# Reshaping a minibinder against a Paenibacillus tetratricopeptide repeat protein

The surface this minibinder covers stretches across several helices and loops of a tetratricopeptide repeat protein from Paenibacillus. It begins on the target's first helix, crosses a tyrosine-rich middle, and ends at a pair of proline-containing loops.

Target sequence: MDGEIQIQKAYESILSNDFEGAIEWFEKAIEAEPDNASYHYKLSFTYARNIKISKALQHAETASTLEPDNETYLYHLTTLKAKALVAEADKYLQQTVEQFQTAVALLKQAAALDPLSVEAQVGLAAAYAGIDDYSSALVAVKEALRLNPQHELAAAMLKQYRKRLR

Starting binder, 89 residues: MSEERRRFERRVFRAIKRIVRRLRRIKRRSPGDERIERAYQAELRFLADFVLDLWKQGLISDEAYFLMIQLLAAASSGDDEEAERILAL

Folding the sequences together gives this model.
Amino acid sequence: MDGEIQIQKAYESILSNDFEGAIEWFEKAIEAEPDNASYHYKLSFTYARNIKISKALQHAETASTLEPDNETYLYHLTTLKAKALVAEADKYLQQTVEQFQTAVALLKQAAALDPLSVEAQVGLAAAYAGIDDYSSALVAVKEALRLNPQHELAAAMLKQYRKRLR
Amino acid sequence: MSEERRRFERRVFRAIKRIVRRLRRIKRRSPGDERIERAYQAELRFLADFVLDLWKQGLISDEAYFLMIQLLAAASSGDDEEAERILAL
Repeated sequence: MDGEIQIQKAYESILSNDFEGAIEWFEKAIEAEPDNASYHYKLSFTYARNIKISKALQHAETASTLEPDNETYLYHLTTLKAKALVAEADKYLQQTVEQFQTAVALLKQAAALDPLSVEAQVGLAAAYAGIDDYSSALVAVKEALRLNPQHELAAAMLKQYRKRLR
Repeated sequence: MSEERRRFERRVFRAIKRIVRRLRRIKRRSPGDERIERAYQAELRFLADFVLDLWKQGLISDEAYFLMIQLLAAASSGDDEEAERILAL
């Protein structure tokens, strides 16, 4: 039994903006062929679009385990790991120096995994500002603007943090 | 091809163009940065695989597929003239 009918129905659900339905159809395709890496990859991608990062990671890891030489699956997994680190760091963008230091560590790791992540750099700038390290915050803000010159929050951060460095 | 599919195809092409514009600007602002170059090429390969899968599933037309692949290839090879031509469509 192959899962091609289920995959077709999953994409029909996506065309109708029914992402929960698409997930159910991809899961049925996996029931039919549990070791099909492509099905895990597609489910992972759909979970990621639906902001279910933890489940997206599980299936991205499965796809990469099943086909470890597949560069597309590895790239997808790596970018999901960066997104998970950014989301985790958000818990630490709080009021204490220890929390801001934790956010710095997570966001540096995210930026290393995904050099194109504007979110990692914006978060890193905020975390550095939280520990009064405006020199490092400005470096991160400038990196965010190099990646997206139209980023409104980063532009505001640049102006604000320059004042604090003096 | 249904109106749902035509709307989806237009959304995809618009998204691909937006992403390619962003990537090309990052590359131009990052001369000699090997980390950025590797990420740039990896993203273009990811997008090409994504567009191919949509075409295999019948979700985009042959014409849209061909244009999107031409754009991604031009961006990958540094063919700025061809990339700008397609981005202007």

All structures and binding outcomes here were computed, and none was tested by experiment. Each variant made one substitution in the binder and was compared with the baseline, the best design up to that point.

## R25Q

Predicted binding was unchanged by R25Q. Neither arginine nor glutamine made a steady contact with the target from this spot on the binder's first helix, so dropping the positive charge apparently cost nothing. The baseline kept its arginine.

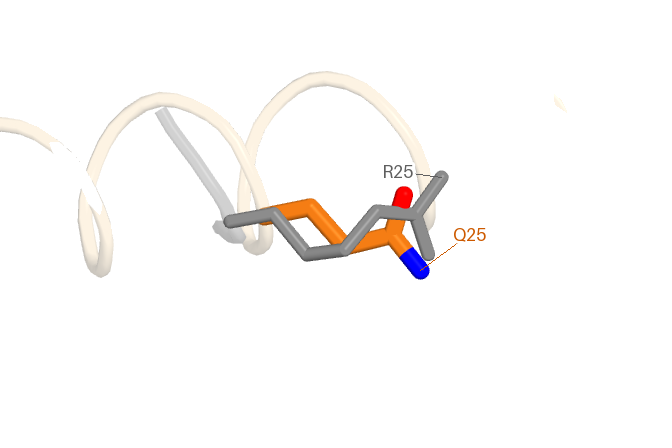
R25Q with no target residue near enough to draw; close-ups show the old side chain in gray, the new in orange and target residues in blue. These views use one predicted model apiece and draw its polar contacts as dashes; the discussion ignores those that don't recur across predictions.

## L59Y

L59Y reduced predicted binding and was set aside. The loop leucine had rested against target Y11 and L15. Tyrosine kept that packing and added a hydrogen bond to the backbone of target Q8, but binder R5 lost its contact with target L15. The larger ring may have unsettled the neighboring fit.

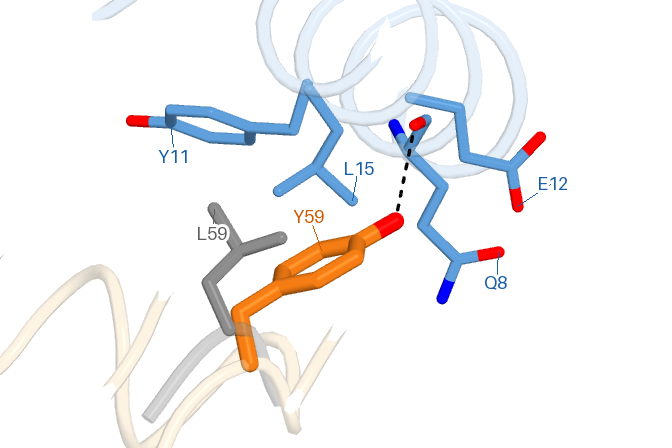
L59Y with target Q8, Y11, E12 and L15.

## A15E

A15E was predicted to be harmless, but brought no gain and was not kept. This first-helix position had no consistent contact with the target as either alanine or glutamate, leaving the new charge without a partner across the interface.

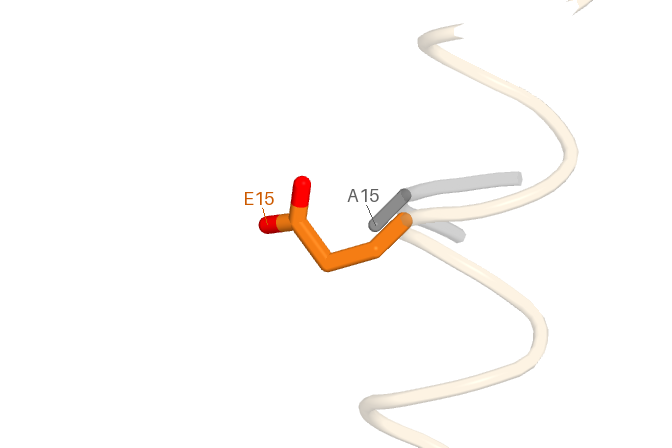
A15E, with no target residue close enough to show.

## F8L

With F8L, predicted binding held level, and phenylalanine stayed. Both side chains reached from the first helix to target L15, suggesting that this hydrophobic contact does not need an aromatic ring. Other contacts shifted both ways: binder R11 gained a hydrogen bond to the backbone of target L15, for example, while binder F46 lost its packing against target Y75.

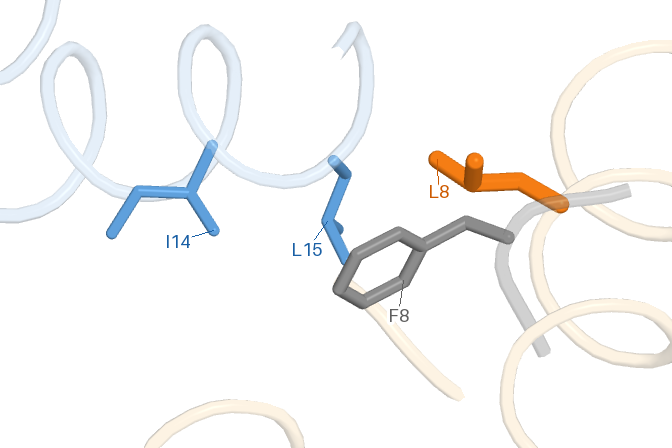
F8L beside target I14 and L15.

## D53H

D53H was predicted to be very harmful and was discarded. On the binder's second helix, the aspartate had formed a hydrogen bond with target Y11 and a salt bridge with target K42. The histidine variant could not be placed reliably on the target. Histidine is bulkier and lacks the negative charge, so it probably could not replace that pairing.

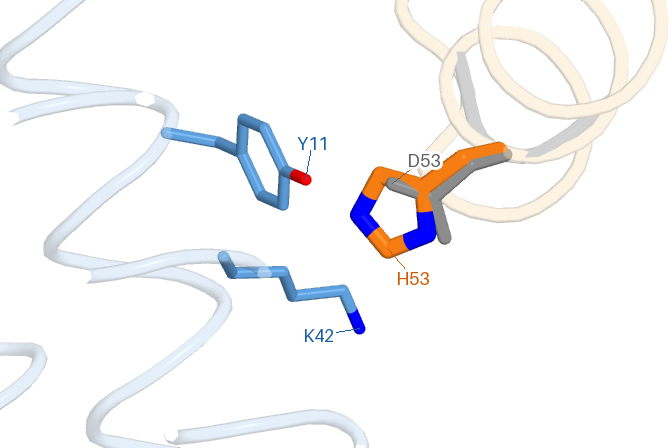
D53H laid onto the earlier design's pose, with target Y11 and K42.

## L23F

Predicted binding fell sharply with L23F, so leucine was retained. It had only grazed target L116 from the first helix, yet the phenylalanine variant had no dependable bound arrangement. That faint contact does not explain the loss, though the ring may have disturbed the binder's own packing.

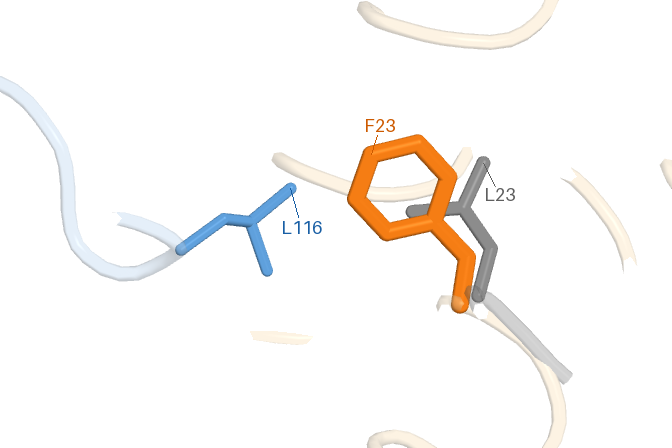
L23F superimposed on the earlier design's pose, near target L116.

## R22W

R22W improved predicted binding and became the baseline. The first-helix arginine had just brushed target L116 and L147. Tryptophan settled against the former and hydrogen bonded to the backbone of the latter. It likely suits this leucine patch because it combines a broad hydrophobic face with a ring NH that can donate a hydrogen bond.

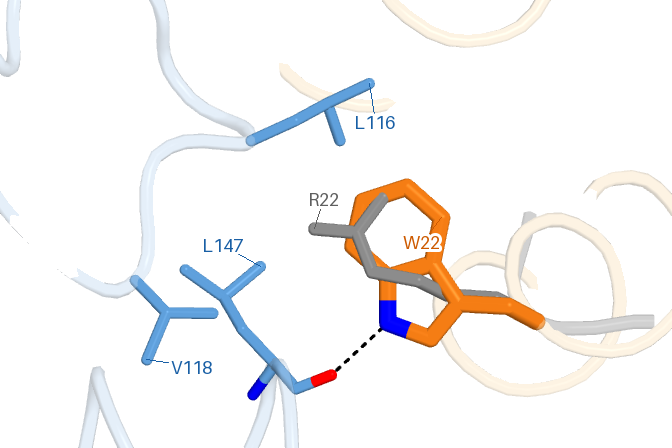
R22W with target L116, V118 and L147.

## D33N

D33N was predicted to be harmful and went no further. The loop aspartate had formed a salt bridge with target R146, whereas asparagine, similar in shape but neutral, held no steady contact. Binder R35 gained a hydrogen bond to the backbone of target A112, and binder F46 lost touch with target H76. The missing charge is the simplest explanation for the decline.

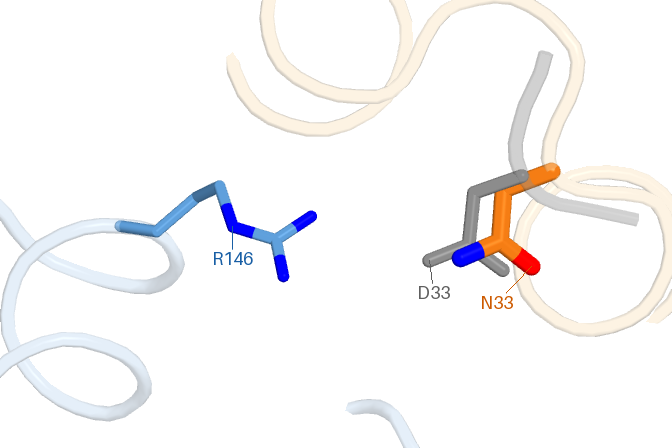
D33N and target R146.

## I36W

I36W greatly reduced predicted binding and was dropped. Isoleucine, near the start of the second helix, had packed against target P115. With tryptophan, no convincing complex emerged. The space beside that proline may be too tight for so large a side chain.

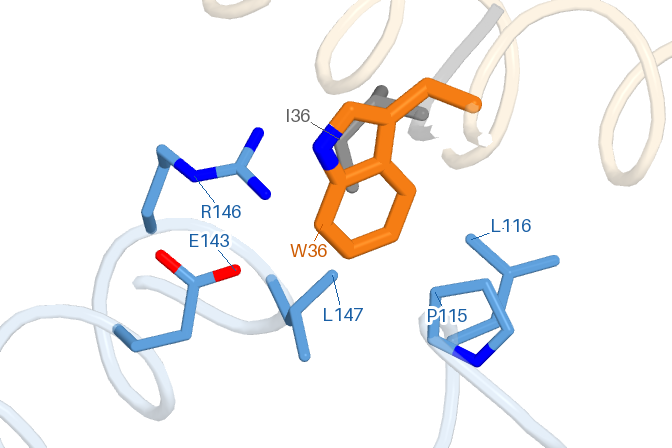
I36W with target P115, L116, E143, R146 and L147.

## I26L

I26L left predicted binding where it was, and the baseline stood. Isoleucine on the first helix had contacted target L116 and L147, while leucine lay against target R146 and L147. The substitution seems to have traded one patch of packing for another of similar value.

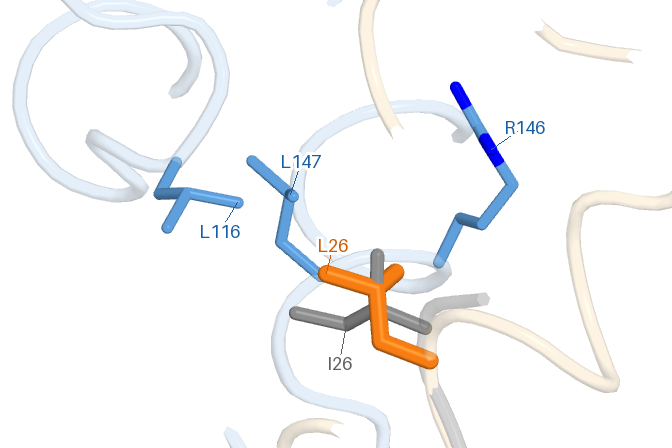
I26L among target L116, R146 and L147.

## Q57Y

Q57Y was predicted to be helpful, and it joined W22 in the baseline. Glutamine, at the end of the second helix, had packed only against target Y11. Tyrosine spread across target I7, Q8, Y11 and K42, hydrogen bonded to target E4, and made a backbone hydrogen bond with target Q8. Binder E4 also gained a hydrogen bond to target S16. A ring tipped with a hydroxyl plausibly fits this mixed hydrophobic and polar surface.

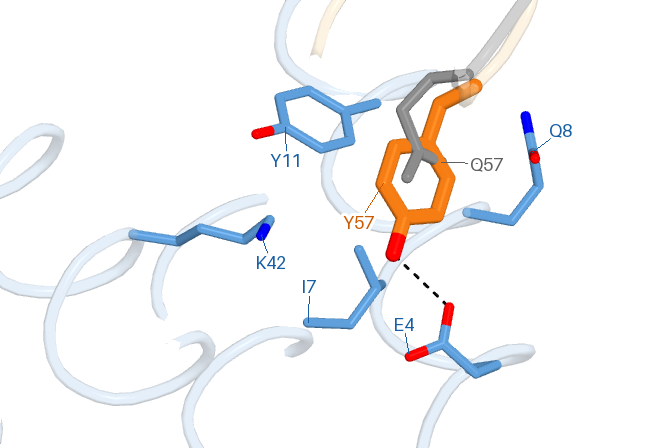
Q57Y with target E4, I7, Q8, Y11 and K42.

## R25Q on the W22 and Y57 baseline

R25Q again made no difference to predicted binding and was not adopted. Even with tryptophan a helical turn away, neither side chain engaged the target steadily.

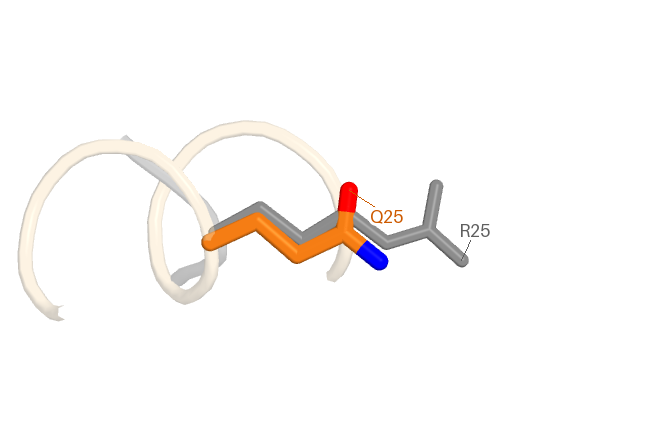
R25Q on this baseline, with no target residue within drawing range.

## R5V

R5V proved harmless in the prediction, with no advantage to carry forward. Arginine and valine both packed against target L15 from the start of the first helix. That contact presumably relies on the side chain's hydrocarbon portion, which valine also supplies.

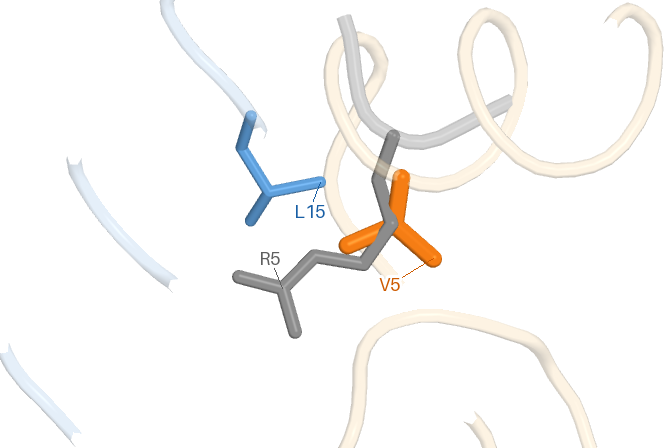
R5V next to target L15.

## L59I

Predicted binding was unchanged with L59I, so leucine remained. In this baseline the loop leucine packed against target Y11, and isoleucine reached target E12 as well. Binder L54 gained contact with target Y11, but binder Y57 lost its backbone hydrogen bond to target Q8 and binder D49 slipped off target T72. A leucine-sized replacement appeared easier to accommodate than the earlier tyrosine.

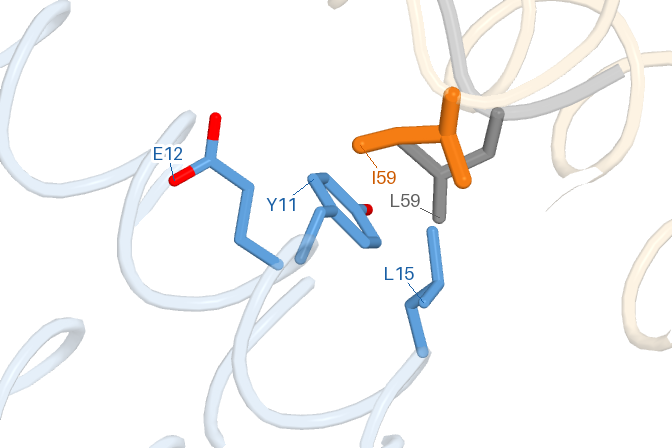
L59I with target Y11, E12 and L15.

## F46N

F46N had no clear effect on predicted binding and was not kept. Phenylalanine, midway along the second helix, had packed against target Y41, F45, Y75 and H76, whereas asparagine only skimmed this area. Binder K56 gained a salt bridge with target E4, while binder D33 lost its bridge to target R146. Despite its broad contacts, the ring apparently offered little net benefit.

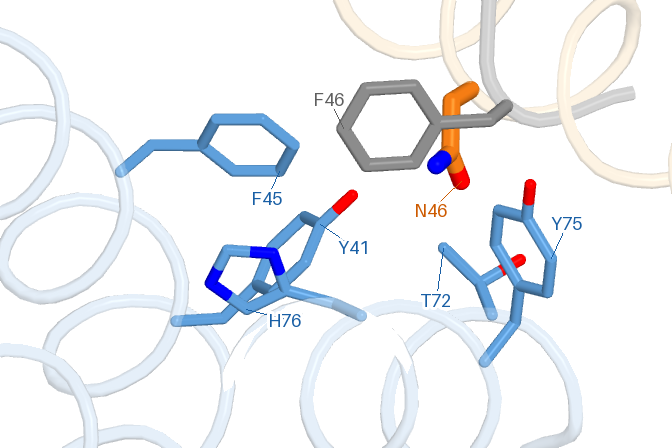
F46N with target Y41, F45, T72, Y75 and H76.

## F46L

F46L improved predicted binding and was carried into the baseline. Leucine gave up the ring's contacts with target Y41 and H76 and nestled against target F45, T72 and Y75. It may fit more comfortably than phenylalanine while providing hydrophobic packing that asparagine could not. Elsewhere, binder E43 gained contact with target L116, while several contacts disappeared, including the salt bridge from binder D33 to target R146. That bridge was evidently not essential in every setting.

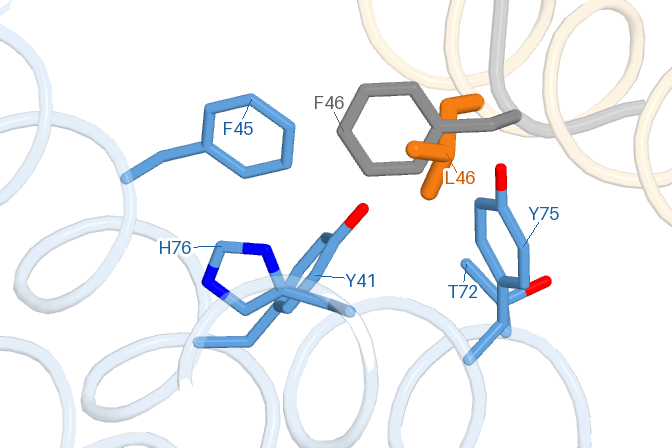
F46L with target Y41, F45, T72, Y75 and H76.

## I26A

I26A left predicted binding about the same, and isoleucine was retained. Alanine made only glancing contact with target L116 and L147, where isoleucine had packed. Binder I36 now reached target L116 and binder R29 reached target P149, perhaps compensating. Together with I26L, this suggests a forgiving position.

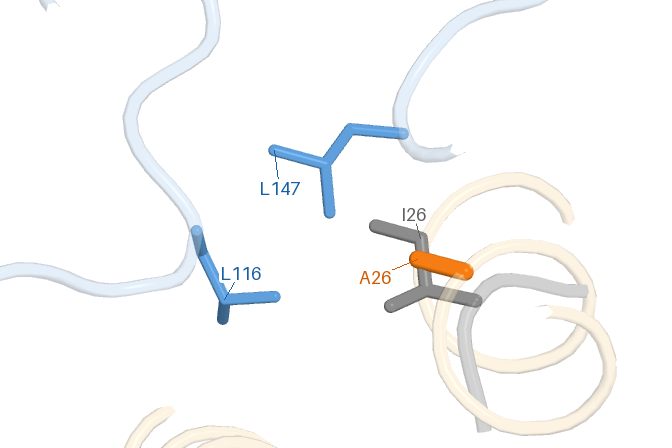
I26A near target L116 and L147.

## What this target wants from a binder

The best design combined R22W, Q57Y and F46L. Its predicted binding was greatly improved over the start, and its interface was modelled with confidence.

Final binder: MSEERRRFERRVFRAIKRIVRWLRRIKRRSPGDERIERAYQAELRLLADFVLDLWKYGLISDEAYFLMIQLLAAASSGDDEEAERILAL

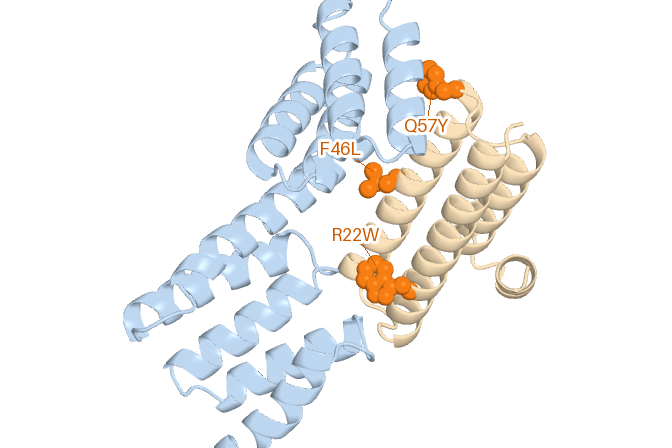
The whole final complex, with the target in pale blue, the binder in pale orange and side chains that differ from the start as orange spheres.

The predictions favor an aromatic side chain that can hydrogen bond at each end of the interface: tryptophan at binder position 22, against target L116 and L147, and tyrosine at binder position 57, along the target's first helix. Between them, they favor a medium-sized aliphatic residue, leucine, at binder position 46, facing target F45, T72 and Y75.

They also favor keeping aspartate at binder position 53 to pair with target Y11 and K42. Aspartate was preferred at binder position 33 too, although its salt bridge was absent from the final model. Binder positions 5, 8, 15, 25 and 26 tolerated the substitutions tried.

The changes to avoid, by these predictions, are histidine at binder position 53, asparagine at 33, and large rings in place of the aliphatic side chains of binder L23, I36 and L59.